# Side-chain changes in a minibinder for the acetolactate synthase small subunit

The target is the acetolactate synthase small subunit from an unclassified Chloroflexota bacterium, possibly just one domain of it.

Target sequence: MAENNSKKHTIIVWLEDEPGALNRVVNMFRRRAFNIESLSVGHTEETNISRMTLSVIGEDNHVEQITKNLYKLLEVVKVTDVTSEGALIRELAMVKVTADNPQSRSEIMQFAEIFKARVLDVANDSILLEAVGAEDEVDRLFGLLRRYGIKESVRTGRVAMARGSAAVAAI

Starting binder sequence: MEKFFRMAMDENGKPVKLEVDSLPKDAEYLDSAKKDDYDYFFFEKDNKIYAKVYSKNGKPIKQ

A model of the two together, with the target as the first chain:
């Protein structure tokens, strides 16, 4: 089996809101066979600028290649690798869990309380939870809930922001 | 200081943390939650969920 130093990298990309900009980013990853673990994108406080948080699994030299290639795209304004920068990384997740007996319902409710997850819906045989937090905390909650059966789930993937008072400088 | 509880229900079927003196022998570790003032470690034995909870910074552990 392969032995390597692959890890999950978190990359923030600012890009202009031009038609096709997102497609060009995704196509660059496809052509170079880089695997996007997750992608989250939305508008920013700056008119016509979007912010993308990319999670990719790979070695450090792959991330350097990704950064260089992203800067070749005309729409890309800035790229920052925050993997080792102490950035705050958060995720929103929702999970619908089988809860068809009193014991499982009690346990699910207690896990939700402990993880600070919100109960969004309670049905005859299911409970819907919302969790907002660090990716590893969401992973742990999902792992504990698997024993009951997960009917469906959704995760945004990582969003990230640097700590402190500094802001992204104007380009 | 640490405490132990089992995830249980009261007579009306409402969730309750039932304090116990210790974990069952050979309970299987499942995972943890490290939130706010408390660290929780979860275990399973005989289809029941137990937790060990530690208070951070001297906060009392209730229930």
């Amino acid at each position: 089996m392969a032995e390597n130093n692959s890890k999950k990298h978190t990359i923030i990309v600012w890009l202009e809101d031009e038609p096709g900009a997102l497609n060009r980013v995704v196509n660059m990853f496809r052509r170079r066979a880089f695997n996007i673990e997750s992608l989250s994108v939305g508008h920013t406080e700056e008119t016509n600028i979007s912010r993308m948080t990319l999670s990719v699994i790979g070695e450090d030299n792959h991330v350097e290649q990704i950064t260089k290639n992203l800067y070749k795209l005309l729409e890309v304004v800035k790229v920052t690798d925050v993997t080792s920068e102490g950035a705050l990384i958060r995720e929103l997740a929702m999970v619908k869990v089988t809860a068809d007996n009193p014991q499982s319902r009690s346990e699910i409710m207690q896990f939700a309380e402990i993880f600070k997850a919100r109960v969004l819906d309670v049905a005859n045989d299911s409970i819907l939870l919302e969790a907002v937090g660090a990716e590893d905390e969401v992973d742990r909650l999902f792992g504990l809930l698997r024993r009951y059966g997960i009917k469906e789930s959704v995760r945004t993937g990582r969003v990230a922001m640097a700590r402190g008072s500094a802001a992204v400088a104007a380009i | 200081m640490e405490k132990f509880f089992r995830m249980a229900m009261d007579e009306n079927g409402k969730p309750v943390k039932l304090e116990v003196d210790s974990l069952p022998k050979d309970a299987e570790y499942l995972d943890s939650a490290k939130k706010d003032d408390y660290d929780y470690f979860f275990f399973e034995k005989d289809n029941k969920i137990y937790a060990k909870v530690y208070s951070k910074n001297g906060k009392p552990i209730k229930q």

All structures and binding outcomes here are computed predictions, not measurements.

1. P15I+K34Y+N47K is predicted to diminish binding sharply. In the starting binder, P15 on strand 2 rests against target S106 and Q110, K34 on strand 3 grazes target E137, and the loop residue N47 makes a backbone hydrogen bond with target Q103. The variant cannot be placed reliably, so the responsible change is unclear.

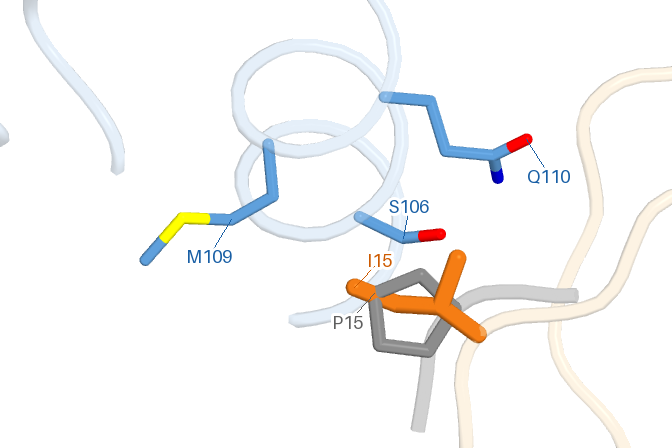
P15I near target S106, M109 and Q110, with the old side chain in gray, the new one in orange and target residues in blue. These views use one predicted model apiece and draw its polar contacts as dashes; a bond that most other predictions lack is treated as absent in the text.

2. With A8G+M9I+K17H, predicted affinity is lower. On strand 1, G8 keeps the backbone hydrogen bonds to target S106 and Q110, but the branched I9 misses target Q103, which methionine reaches. On strand 2, H17 touches target Q110, giving up lysine's salt bridge to E113 and contact with I114. Either loss could matter.

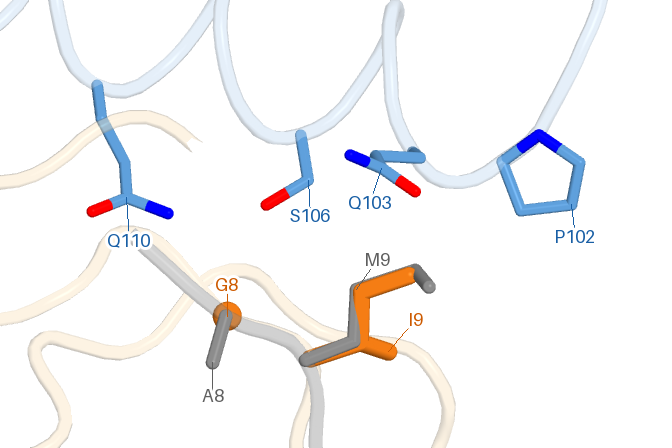
M9I and A8G with target P102, Q103, S106 and Q110.

3. F5H+M7Q+D36E comes out far behind in the prediction, with no dependable binding geometry. On strand 1, M7 originally lies against target E107, Q110 and F111, with F5 at the fringe, so making both more polar may weaken a hydrophobic patch. D36E also lengthens the loop side chain that pairs with target K116.

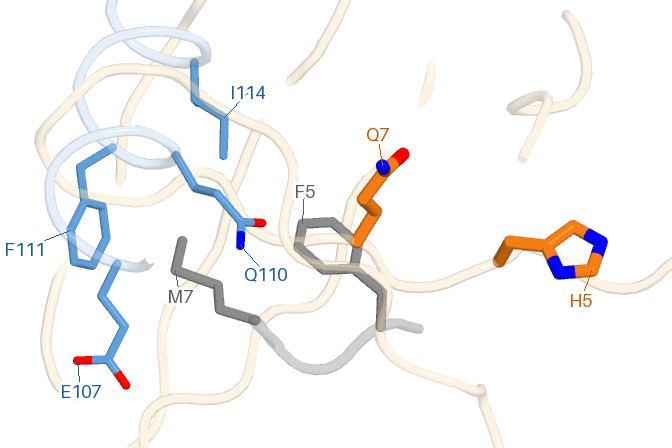
M7Q and F5H laid onto the earlier design's pose, with target E107, Q110, F111 and I114.

4. P15D leaves predicted affinity about the same. Aspartate keeps proline's contacts with target S106 and Q110 and adds a hydrogen bond to S106, while binder M9 loses touch with target Q103. The new bond may only repay the cost of taking a charged group away from water. The starting design remains the running best.

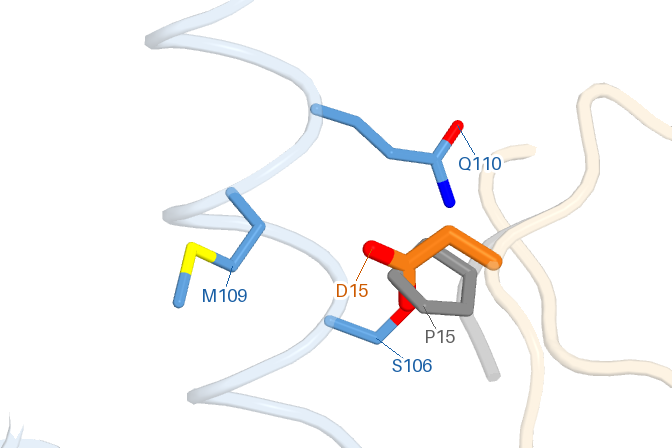
P15D with target S106, M109 and Q110.

5. A8G+K17F is predicted to destabilize the complex. G8 keeps its backbone bonds, and F17 lies against target Q110 and I114 but cannot form a salt bridge with E113. Binder K35 and F42 also lose interactions with target F115, and binder M9 with target Q103. The ring may be a poor trade for lysine's charge.

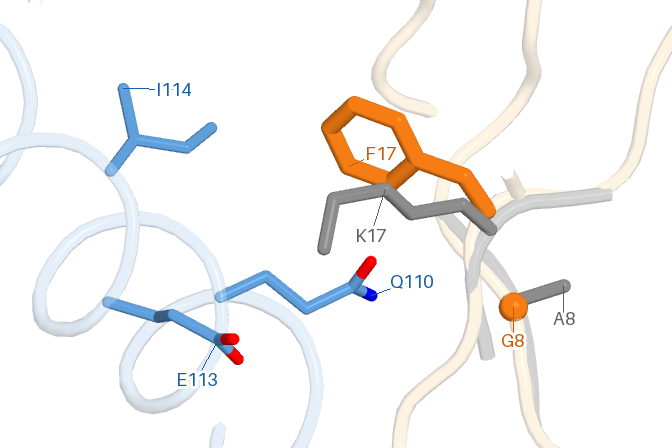
K17F and A8G with target Q110, E113 and I114.

6. Predicted affinity is much lower for A33W+Y40V, and its placement is uncertain. Binder A33 on strand 3 normally meets target F115, and binder Y40 on strand 4 covers target I114. Tryptophan may crowd the first spot, or valine may leave the second underfilled.

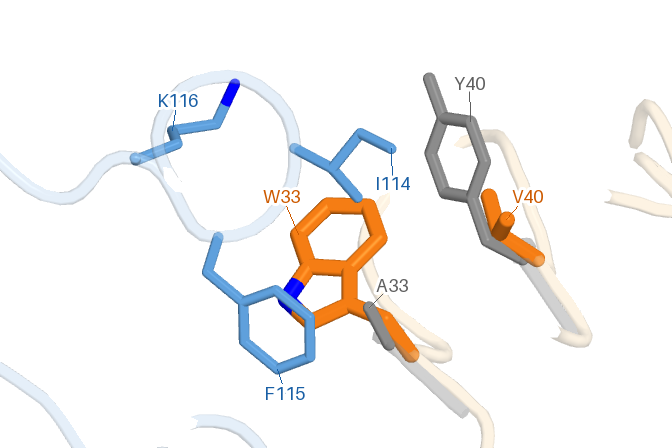
A33W and Y40V with target I114, F115 and K116.

7. I49T comes out behind in the prediction. Isoleucine, on strand 5, sits against target E107, F111 and R147. Threonine still touches E107 and F111 and hydrogen-bonds to E107 and R147, while binder E44 gains a salt bridge to target R147. These polar gains apparently offer no net advantage over the larger nonpolar side chain.

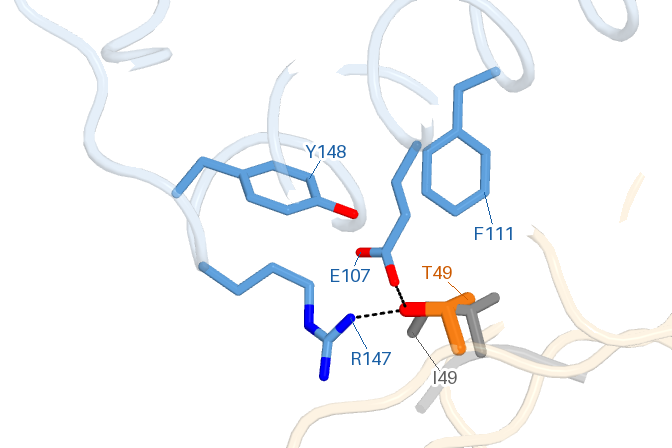
I49T with target E107, F111, R147 and Y148.

8. K17Q+L30P is predicted to destabilize the complex severely, leaving no trustworthy arrangement of the chains. Glutamine lacks the charge that pairs with target E113. Proline replaces a strand 3 leucine that contacts target L144, and having no backbone NH, it could also disrupt the binder's sheet.

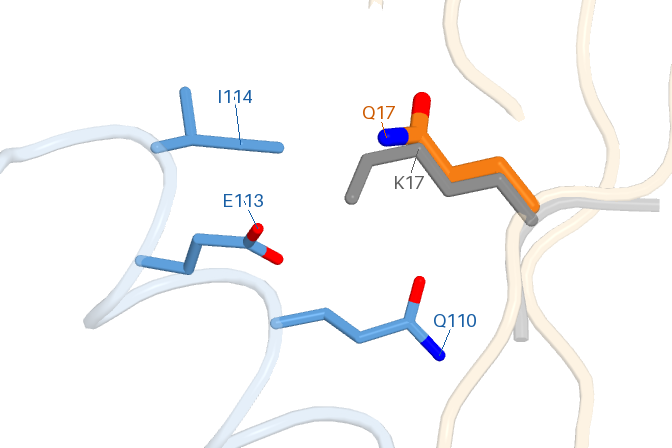
K17Q laid onto the earlier design's pose, with target Q110, E113 and I114.

9. A8I+V16H falls far behind in the prediction and cannot be positioned with confidence. Both original residues bind through their backbones, A8 to target S106 and Q110, and V16 on strand 2 to target Q110. Bulkier side chains might prevent that close approach.

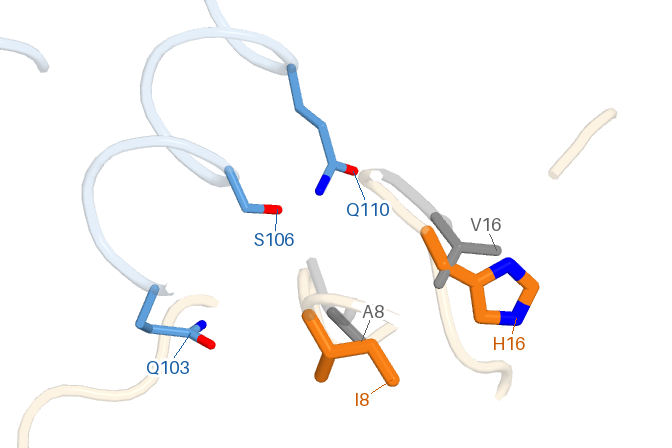
A8I and V16H with target Q103, S106 and Q110.

10. A8G alone is predicted to boost binding and becomes the running best. The backbone bonds to target S106 and Q110 persist, binder P15 gains contact with target M109, and binder K17 slips off target I114. Removing the methyl group may let strand 1 settle better against the helix. This suggests the accompanying changes caused the setbacks in variants 2 and 5.

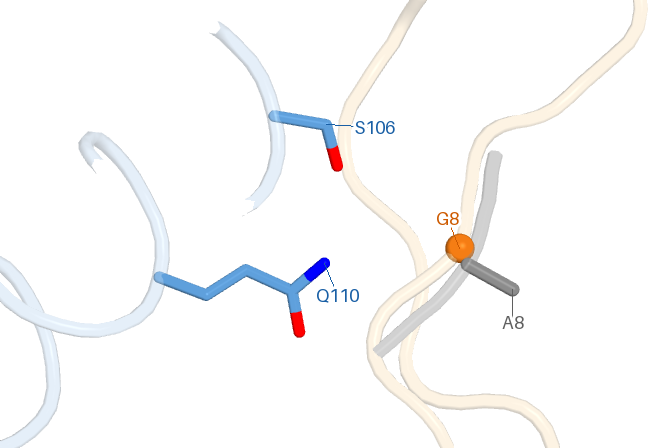
A8G with target S106 and Q110.

11. For P15A+L30Q+I49L, predicted affinity is far lower, and the binding mode is unresolved. Alanine offers less surface to target S106, M109 and Q110, glutamine puts a polar group beside target L144, and leucine reshapes the contact with target F111. Their effects cannot be separated.

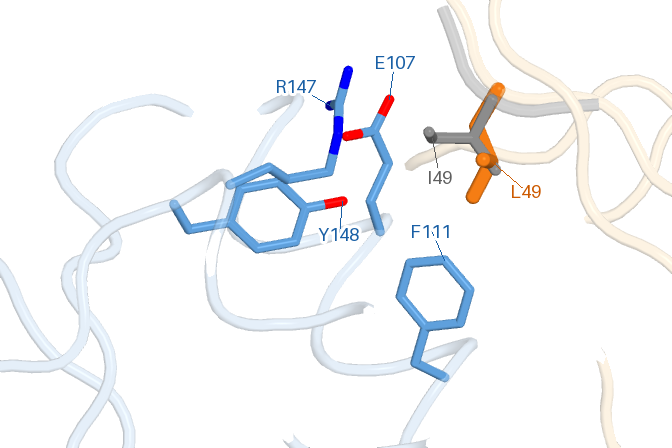
I49L laid onto the earlier design's pose, with target E107, F111, R147 and Y148.

12. D37E+N47G+A51L comes out ahead in the prediction, and all three changes carry forward. Loop position 37 has no lasting target contact either way. N47 only skims target E107 and R147 in the running best, whereas G47 makes a backbone hydrogen bond to target Q103. On strand 5, the longer L51 just reaches target I114. Binder D36 regains its salt bridge to target K116, while binder K17 loses its own to target E113. No single change can take the credit.

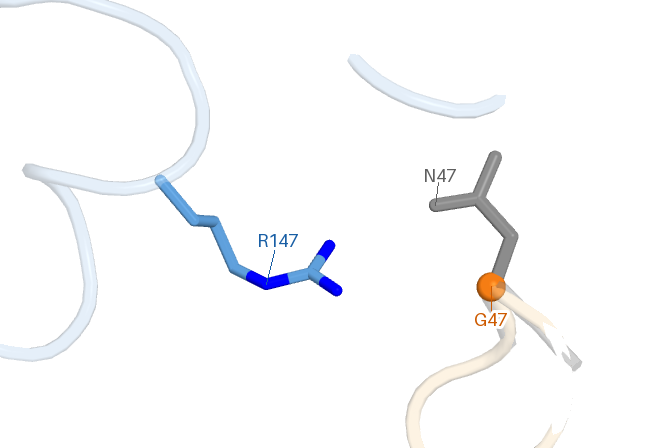
N47G with target R147.

13. F42Y is predicted to diminish binding drastically, with no reliable fit to the target. Binder F42, on strand 4, nestles among target F111, I114, F115 and L144. Tyrosine adds only a hydroxyl, which probably finds neither room nor a hydrogen-bond partner in this oily cluster.

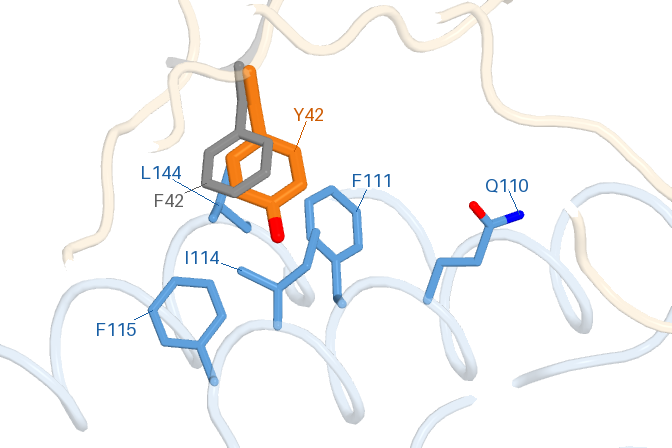
F42Y laid onto the earlier design's pose, with target Q110, F111, I114, F115 and L144.

14. I49T, now on the updated running best, leaves predicted affinity essentially unchanged and is not kept. As in variant 7, threonine hydrogen-bonds to target E107 and R147, and binder L30 and E44 gain interactions with target R147. The contacts do not explain why the penalty disappears.

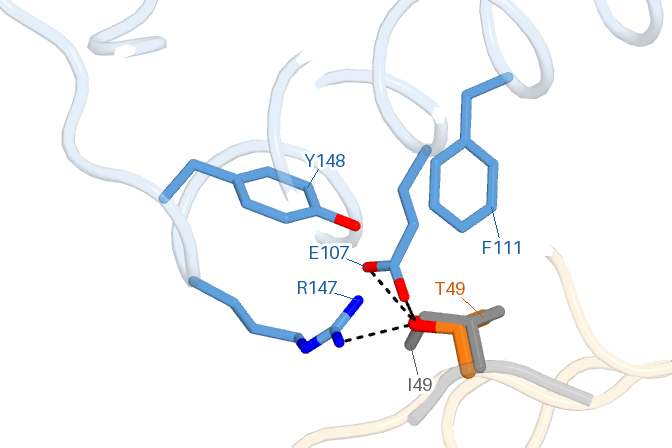
I49T with target E107, F111, R147 and Y148.

15. S32D+G47T+I49Q is predicted to destabilize the complex greatly, and its geometry is uncertain. Binder S32 on strand 3 hydrogen-bonds to target R140, so aspartate might seem a natural partner. But the variant also restricts the flexible glycine loop and places a long polar side chain by target F111, so aspartate cannot be judged separately.

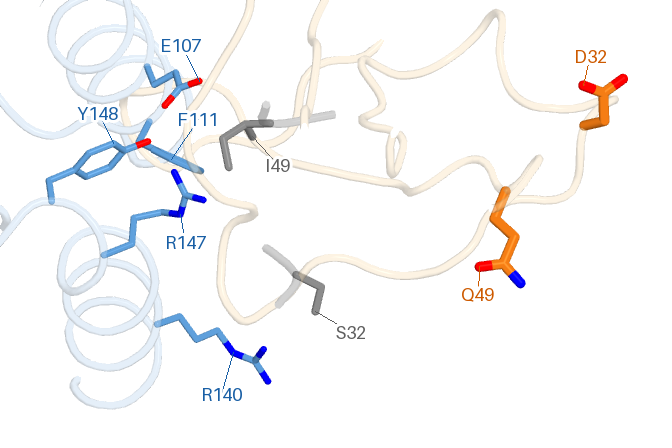
I49Q and S32D laid onto the earlier design's pose, with target E107, F111, R140, R147 and Y148.

16. With S32W+Y40F, predicted affinity is higher, making this the running best. W32 keeps the backbone bond to target R140 and trades serine's side-chain bond for packing, a good chemical match for arginine. F40 still covers target I114, without the hydroxyl. Binder K17 and K35 both pair with target E113, K35 leaving target E137 and F115, and binder D31 loses its salt bridge to target R140. Either change, or both, could be responsible.

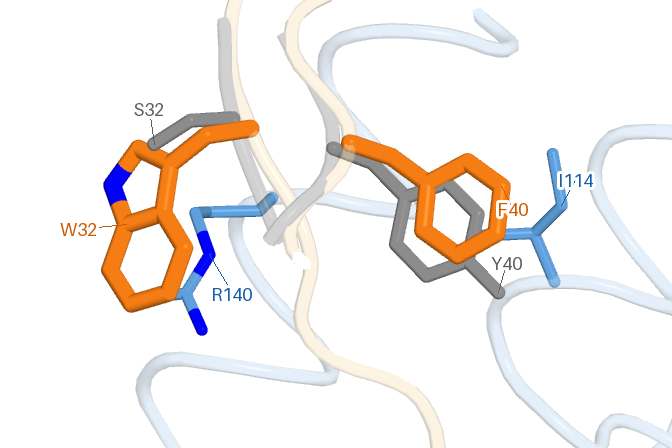
S32W and Y40F with target I114 and R140.

17. K34I makes little difference in the prediction and is not adopted. Lysine and isoleucine alike only brush target I114 from strand 3, which probably explains the tolerance. Binder E44 loses its salt bridge to target R147 at no evident cost.

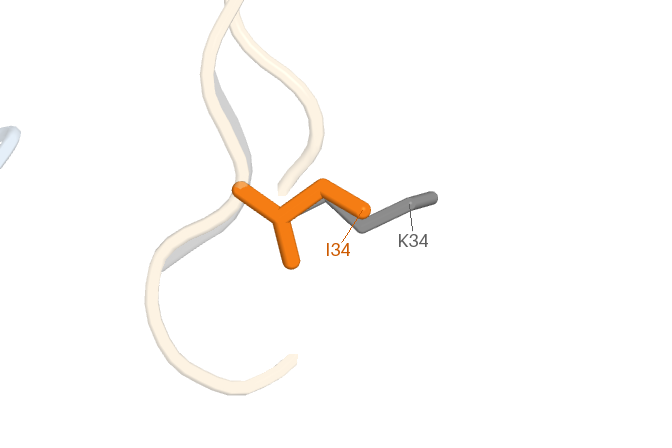
K34I, with no target residue close enough to be drawn.

18. M7F+K17L+A33M comes out far behind in the prediction. F7 extends methionine's contacts to target I114, M33 reaches target E137 as well as F115, and L17 trades the salt bridge with target E113 for contact with Q110. However, binder G8 and V16 lose their backbone bonds to target Q110, and binder W32 loses its bond to target R140. The added bulk may push the sheet away from the target.

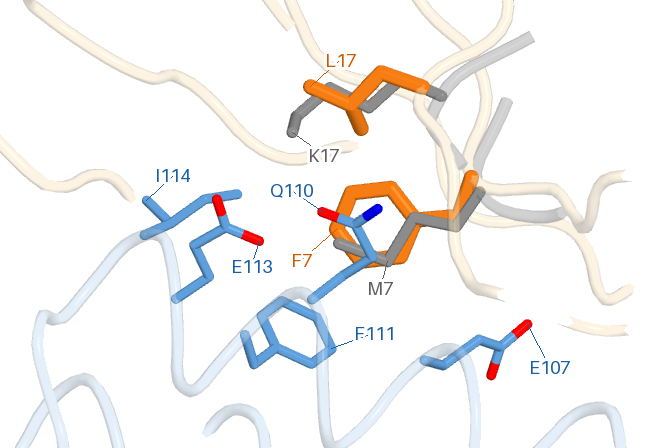
M7F and K17L with target E107, Q110, F111, E113 and I114.

19. G8H+F42W is predicted to diminish binding heavily. H8 keeps the backbone bonds, and W42 touches the same hydrophobic target residues as phenylalanine. Binder P15 loses target M109 and binder K35 loses its salt bridge to target E113. Crowding is plausible, but these modest shifts do not fully explain so large a drop.

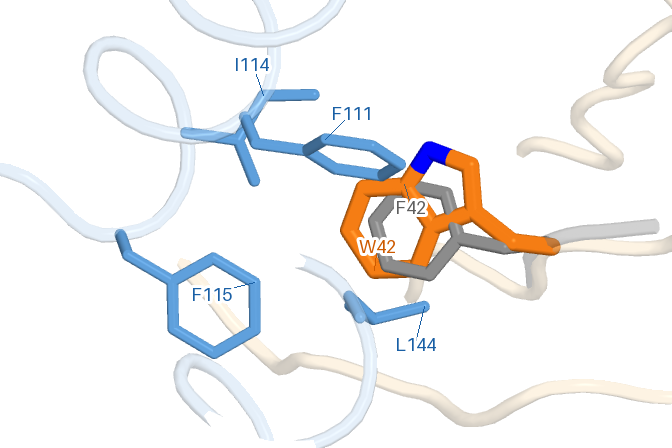
F42W with target F111, I114, F115 and L144.

The best design overall is variant 16, which carries A8G+S32W+D37E+Y40F+N47G+A51L. It has a confidently modelled interface and much higher predicted affinity than the start.

Final binder sequence: MEKFFRMGMDENGKPVKLEVDSLPKDAEYLDWAKKDEYDFFFFEKDGKIYLKVYSKNGKPIKQ

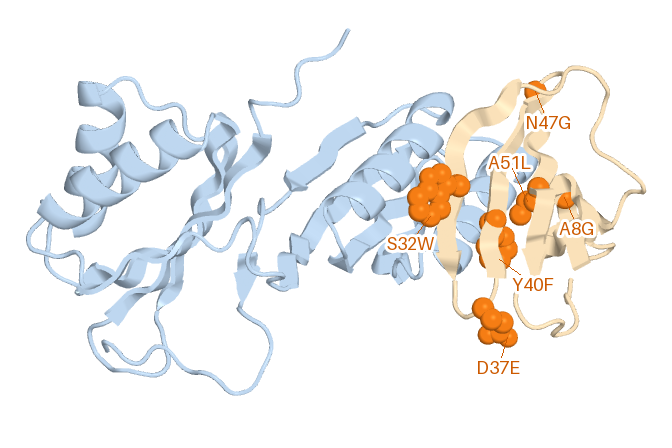
The final complex, with the target in pale blue, the binder in pale orange and side chains that differ from the start as orange spheres.

The predictions favor a binder sheet that lies close against the target's helices. At the center, target F111, I114, F115 and L144 suit phenylalanine at binder position 42, surrounded by nonpolar M7, L30, A33, F40 and I49. Threonine at 49 at best breaks even. Binder positions 8 and 16 make backbone bonds with target Q110, and position 8, which also bonds to target S106, does best as glycine. Binder M9 and P15 fill in along that helix.

Around the rim, the favored design pairs binder K17 and K35 with target E113, binder D36 with target K116 and binder E44 with target R147, and sets binder W32 against target R140. The support for W32, F40, G47, E37 and L51 comes only from combined changes.

The clearest thing to avoid is tyrosine at binder position 42. Combined variants also caution against bulk at 7, 8, 33 and 42, polar residues at 7 and 30, proline in strand 3 and losing lysine at 17. Extra hydrogen bonds alone, as with P15D and I49T, bring no predicted gain.